A leucine on a loop of our target, a cupin from Bacillota, sits against aromatic side chains from the nanobody we start with. Around it lies a site made mostly of loops, including the tail of the target chain.

Here is the target: MSLSNIDETKIVTLPDGLYKNVQGQVLISPANGSDENVLRLFHIAQGGFSANHEHDFPHYIYVLEGEGTIELNHEKFPIRAGSYAFVPNNAQHQLVNTATTGQTLKFLCMVPVEGHKGFPE

And here is the starting nanobody: QVQLQESGGGLVQAGGSLRLSCAASAALSEFFFVGWYRQAPGKERAAAAAAFLNGGIYAADSVKGRFTISRDNAKNTVYLQMNSLKPEDTAVYYCAASATLNPGDIYWGQGTQVTVSS

Modelled complex:
């Protein structure tokens, strides 16, 4: 069993270029005994974006804070606190912080463990 | 401390093909991604294609369908197969990698020139 708070969780800065102004926290992973899925928390600061890519595993997304867009297969949809999305296998996707107020776009992202391979932690 | 060594650049006619190689001084499993950035004359360096360790692929819209990235883990080498080359693909191509341990830092190769003549 693992119980903690994001205040105690390591923050990792994602590489600039493919990402912009992105930090991540790994909340639940094989290190906690989860062998099927990894739960991550992402923070995209103003002007930032996640990698625009596609892969053979899904994402399960829930937006906690802020506003922005999610691009799915080259079509953009607005997102805000309370928005949720399922990104199926091989769907091109990118999240973008579109706030002009300095507010961070904060969202949970769950992937199967194979989708976490190589992710910095 | 990671060294990236590019090779395979050169002069090619439009419609031709080239294959770039990037040999890494560390196992490819140590990288979150390895990819290729390019800088055309008068432009900023931009990502062209990248392969993530989890199997994720990025390709810029301008190269999608023409460039294919692949890896040879035994040789710690990443390849960029560039087909149907156009004059606008003329650039210095840089191998780039983000290590799992220090993902905020990008390691860069020295670059290889690709020139596509019309």

Numbering runs sequentially along each chain, not by an antibody scheme. Every structure and every change in binding we discuss is computed rather than measured.

## Variant 1

With Phe32→Ser, Leu53→Glu and Ile106→Tyr, one in each CDR loop, the nanobody is predicted to bind far less readily. Phe32 normally nestles among target Leu14, Pro15, Tyr19, Phe119 and Pro120, while Leu53 meets target Lys117 and Gly118. No reliable pose emerges. Losing the ring is a plausible cause, but we cannot separate the mutations.

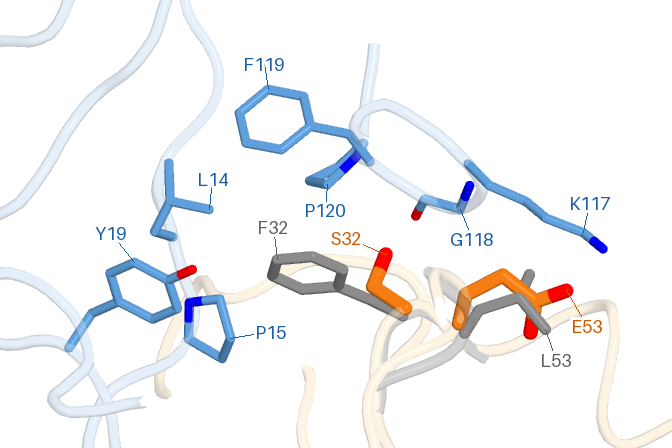
Phe32→Ser and Leu53→Glu on the earlier pose, with old side chains gray, new ones orange, and target residues, including Tyr19 and Lys117, blue. These views use one predicted model apiece and draw its polar contacts as dashes; the discussion ignores those that don't recur across predictions.

## Variant 2

If Ser29→Asp, Pro103→Ile and Ile106→Thr go ahead, the running best is expected to remain the better binder. In CDR3, position 103 trades target Val12 for Thr13, and the smaller, more polar Thr106 lets go of target Pro15. That lost packing may be the cost, since position 29 makes no lasting contact either way.

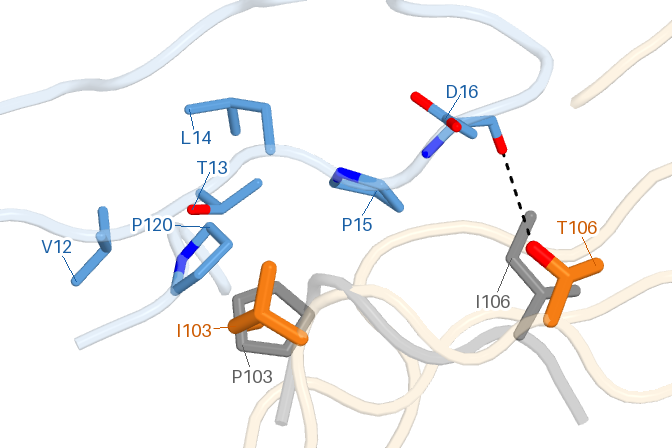
Pro103→Ile and Ile106→Thr near target Val12, Thr13 and Pro15.

## Variant 3

As a result of Gly55→Pro, predicted affinity falls sharply. This CDR2 glycine only grazes target Glu54 and His55, so contacts hardly explain why the complex becomes uncertain. Perhaps the loop needs a backbone shape that proline forbids.

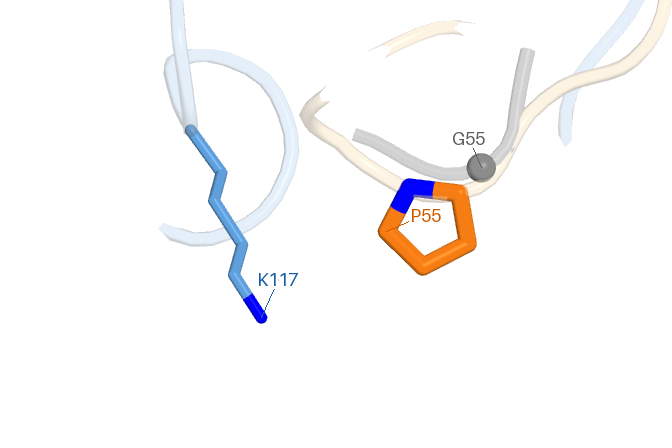
Gly55→Pro on the earlier pose, near target Lys117.

## Variant 4

Relative to the running best, Phe32→Gly, Leu53→Ser and Tyr58→Asp seem to strongly disfavor the modelled complex. They strip away the ring against target Tyr19, the leucine against target Lys117 and the ring against target Leu18. Probably too little nonpolar surface remains to settle the nanobody in place.

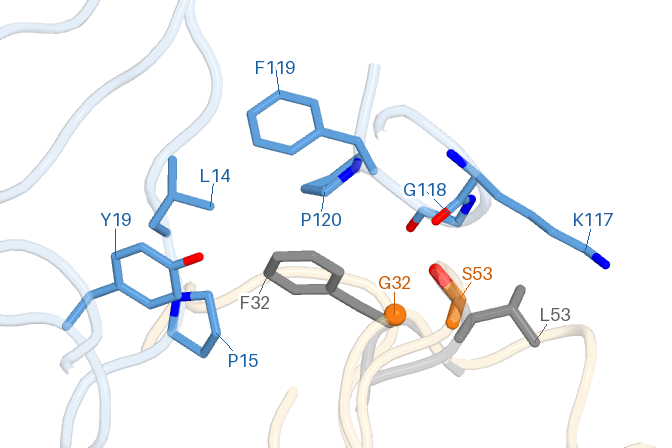
Phe32→Gly and Leu53→Ser on the earlier pose, near target Tyr19 and Lys117.

## Variant 5

In the prediction, Asn54→Gly, Ser98→Gly and Thr100→Leu render the binder far less sticky. Asn54 in CDR2 ordinarily rests on target Phe57 and hydrogen-bonds to the backbone of target Gly115, while Ser98 and Thr100 touch target Pro15 and Gly118. With no dependable new structure, any of these changes could be responsible.

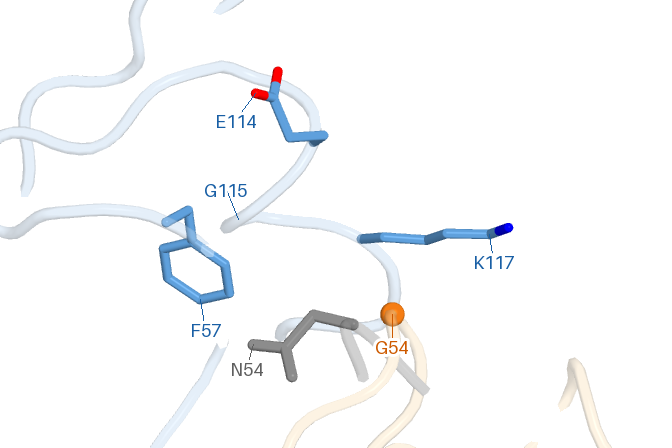
Asn54→Gly on the earlier pose, near target Phe57 and Gly115.

## Variant 6

Given Asn102→Gly, the nanobody is now predicted to bind more readily. Neither residue holds on to the target, but the CDR3 neighbors change partners: Thr100 gains a backbone hydrogen bond with target Glu121, Leu101 leans on that same residue, and Pro103 leaves target Pro120. Glycine's flexibility may let the loop settle differently. We carry this mutation forward.

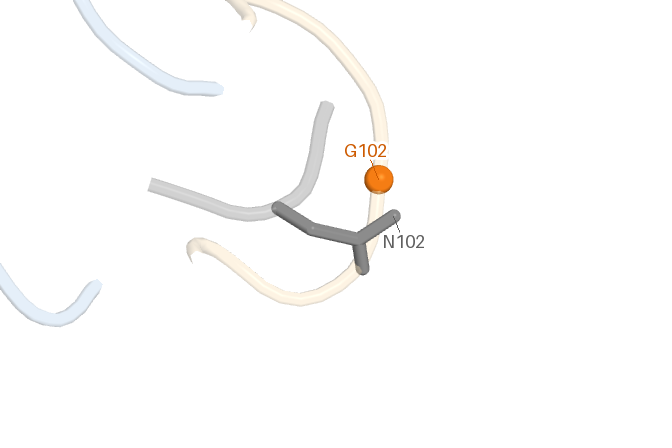
Asn102→Gly, with no target residue close enough to draw.

## Variant 7

If we make Phe33→Tyr and Leu53→Phe, the running best should remain by far the better predicted binder. Phe33 in CDR1 lies against target Pro15 and Leu18, a greasy place for a hydroxyl, and a ring at 53 might crowd target Lys117 and Gly118. Both are guesses, because the variant finds no convincing placement.

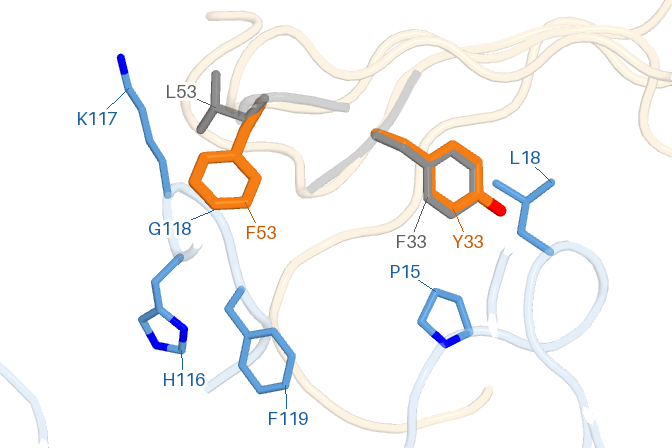
Phe33→Tyr and Leu53→Phe on the earlier pose, near target Leu18 and Lys117.

## Variant 8

As a result of Phe32→Leu, computed affinity decreases. Leucine keeps target Pro15 and Pro120 but loses Leu14, Tyr19, Gly118 and Phe119. Here position 32 is isolated, and it appears that being hydrophobic is not enough: the broad ring bridges two stretches of the target more fully.

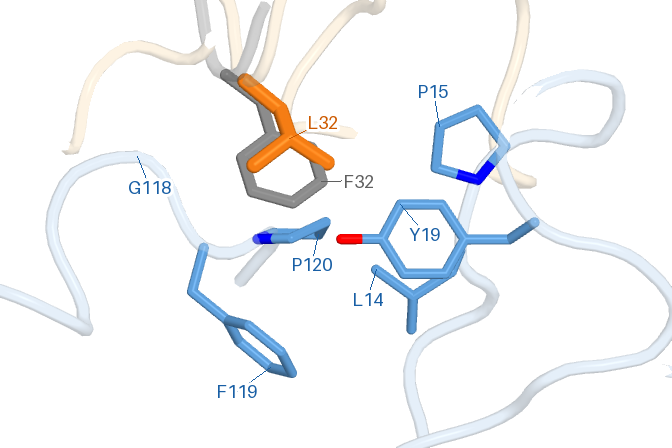
Phe32→Leu among target Pro15, Tyr19, Phe119 and Pro120.

## Variant 9

Compared with the running best, Phe52→Asp, Tyr58→Asp and Ser98→Asp are predicted to disfavor complex formation severely. The original side chains cover target Leu18, Tyr19 and Pro15, and their replacements yield no trustworthy pose. Burying carboxylates on this largely nonpolar surface is likely to be costly.

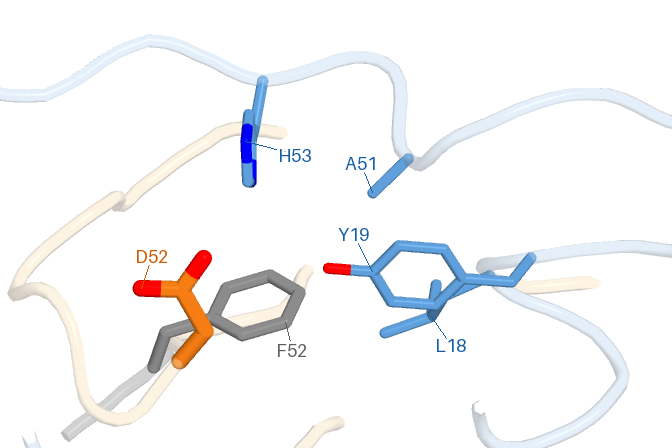
Phe52→Asp on the earlier pose, near target Leu18 and Tyr19.

## Variant 10

Together, Phe32→Thr, Phe52→Leu and Gly55→Ser make the modelled binder much less sticky. Both rings that meet target Tyr19 disappear, along with a flexible CDR2 glycine, and no clear binding mode survives. The smaller side chains presumably leave gaps.

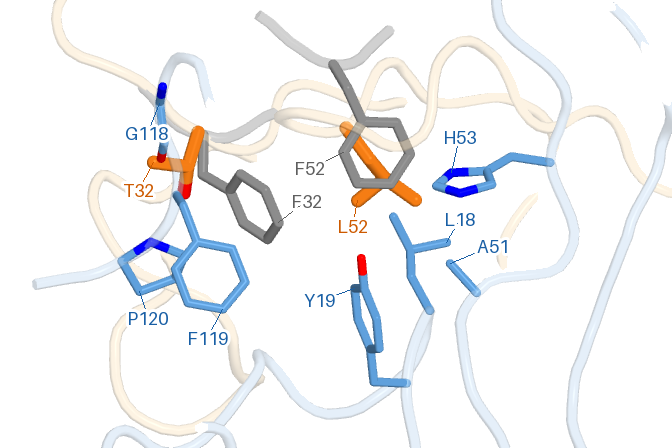
Phe32→Thr and Phe52→Leu on the earlier pose, around target Tyr19.

## Variant 11

Carrying Ser29→Asp, Leu101→Arg and Pro103→Ile, the nanobody is expected to bind less readily. You might imagine Arg101 pairing with target Glu121, but it simply loses the contact leucine has there. Ile103 picks up target Val12, Thr13 and Glu121, and Asp29 stays clear, so new contacts do not guarantee a gain.

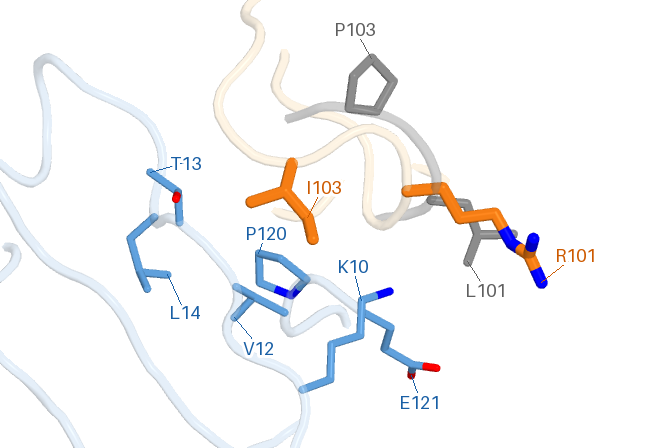
Leu101→Arg and Pro103→Ile near target Val12, Thr13 and Glu121.

## Variant 12

If Leu101→Ser goes ahead, the running best will be roughly matched in predicted binding. Serine gives up the contact with target Glu121, which suggests that this bit of packing contributes little. We keep the running best.

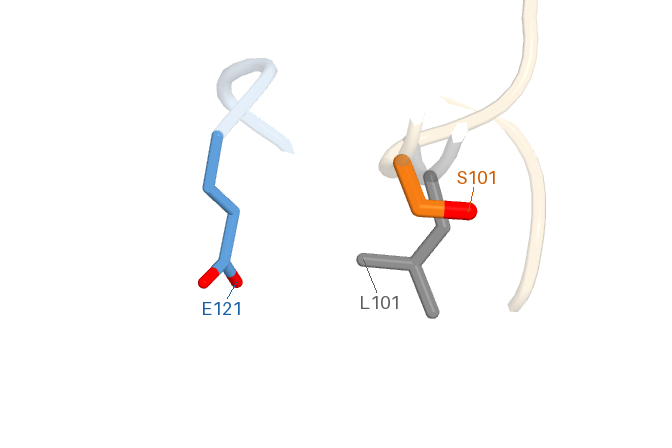
Leu101→Ser beside target Glu121.

## Variant 13

Following Phe32→Asn, Leu53→Gly and Thr100→Leu, modelled affinity drops steeply. All the original residues touch target Gly118, and Thr100 also hydrogen-bonds to its backbone. The variant cannot be placed with confidence, perhaps because its hold on the target's tail is disturbed from several sides.

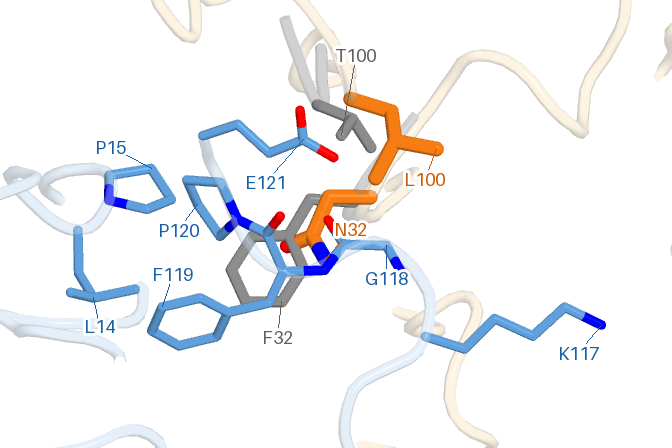
Phe32→Asn and Thr100→Leu on the earlier pose, near target Gly118 and Glu121.

## Variant 14

Relative to the running best, Tyr58→His and Ile106→Leu seem to favor the computed complex. His58 stays against target Leu18 and adds a hydrogen bond to the backbone of target Asn52, while Leu106 only brushes target Pro15 and Asp16. The new bond is an appealing explanation, though it is not isolated. Both mutations go forward.

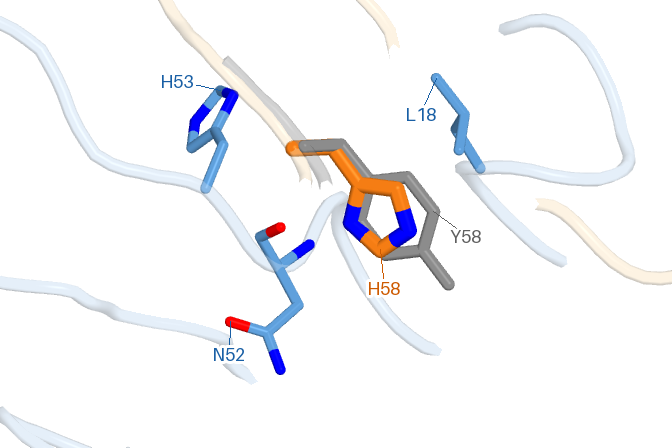
Tyr58→His beside target Leu18, Asn52 and His53.

## Variant 15

In the prediction, Phe33→Met, Leu53→Thr and Ser98→Met leave the binder about as sticky as before. Met33 keeps target Leu18 but loses Pro15, Thr53 preserves leucine's contacts, and Met98 extends to target Pro120. Elsewhere, framework Tyr37 and Lys64 gain hydrogen bonds to the target. Gains and losses may cancel, and the running best stands.

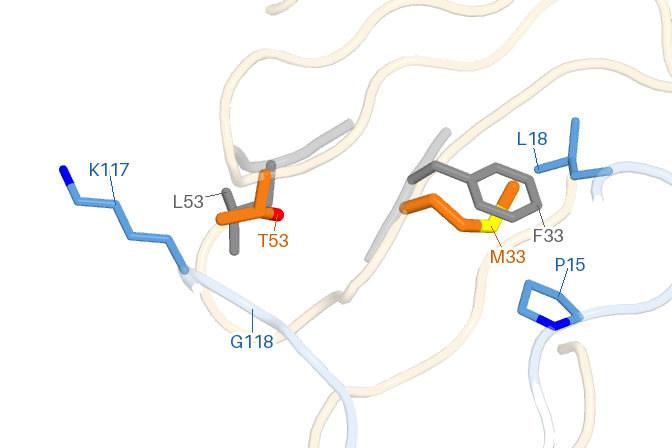
Phe33→Met and Leu53→Thr near target Leu18 and Lys117.

## Variant 16

With Asn54→Ser, Ile57→Glu and Leu106→Pro, the nanobody is predicted to bind much less readily. Serine may be too short to reach target Gly115 as asparagine does. Ile57 pairs its backbone with target Glu54, so glutamate there could bring like charges together, and proline could distort CDR3. No firm pose lets us choose among these.

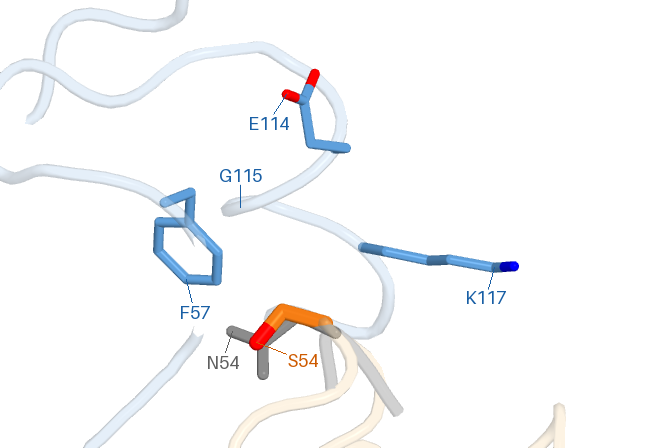
Asn54→Ser on the earlier pose, near target Phe57 and Gly115.

## Variant 17

If Phe52→Trp, Leu101→Thr and Pro103→Ile go ahead, the running best is predicted to be outperformed. Trp52 keeps target Leu18, Tyr19 and His53, adds Ala51, and hydrogen-bonds to Tyr19, which a phenylalanine side chain cannot do. Thr101 and Ile103 only skim the target, but Gly102 between them gains a backbone hydrogen bond with target Thr13. Either region could supply the benefit, even as Phe32 slips off target Leu14 and Pro15. We keep all three.

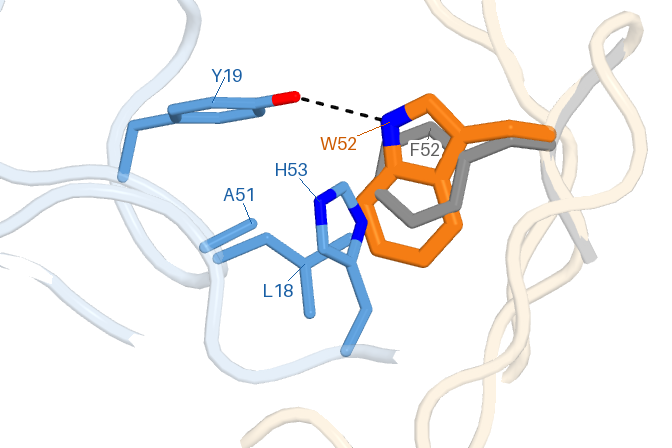
Phe52→Trp among target Leu18, Tyr19, Ala51 and His53.

## Variant 18

After Ser29→Asp and Ala99→Asp, predicted affinity more or less holds. Neither position, in CDR1 or CDR3, engages the target steadily before or after, which may be why the charges are tolerated. We leave them behind.

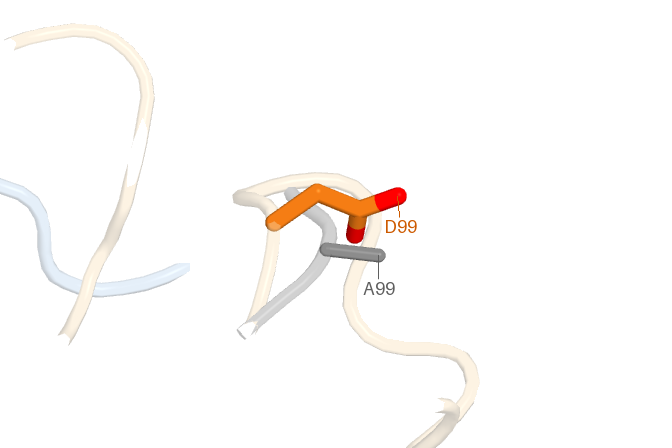
Ala99→Asp, with no target residue near enough to draw.

## Variant 19

Against the running best, Asn54→Trp seems to strongly disfavor the predicted complex. Asparagine fits against target Phe57 while bonding to the backbone of target Gly115. Tryptophan gives no credible pose, probably because it is too bulky to reproduce that arrangement.

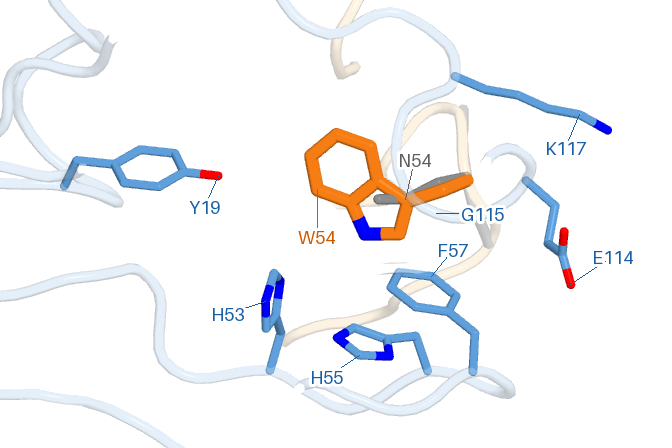
Asn54→Trp on the earlier pose, near target Phe57 and Gly115.

## What this target wants

The best design overall is variant 17, predicted to bind far better than the start. It carries Phe52→Trp, Tyr58→His, Leu101→Thr, Asn102→Gly, Pro103→Ile and Ile106→Leu.

Here is its sequence: QVQLQESGGGLVQAGGSLRLSCAASAALSEFFFVGWYRQAPGKERAAAAAAWLNGGIHAADSVKGRFTISRDNAKNTVYLQMNSLKPEDTAVYYCAASATTGIGDLYWGQGTQVTVSS

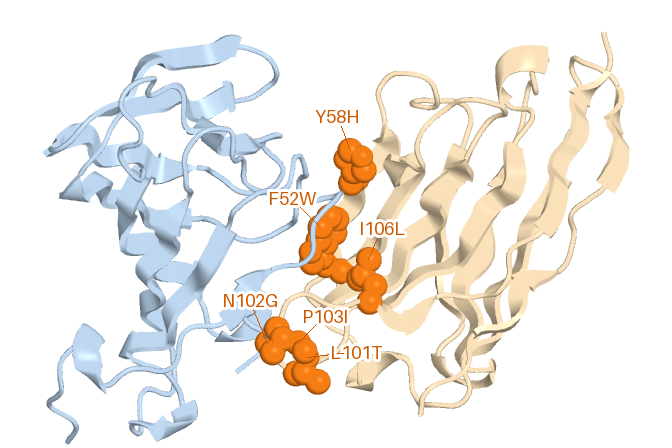
The final complex, with the target pale blue, the binder pale orange and side chains that differ from the start as orange spheres.

The predictions favor a largely aromatic surface around target Leu18 and Tyr19. On the binder, that means phenylalanine at 32, reaching across to the target's tail, and a nonpolar side chain at 33. Tryptophan at 52 and histidine at 58 combine packing with hydrogen bonds, although each arrives alongside other mutations.

They also favor keeping the compact, polar Asn54 against the target's backbone, with glycine at 55 and 102, where loop flexibility appears useful. Position 101 accepts small polar side chains, and threonine can serve at 53, at least in combination. What they warn against is shrinking the central rings, putting charge on the nonpolar patch, adding bulk at 54, or placing proline at 55.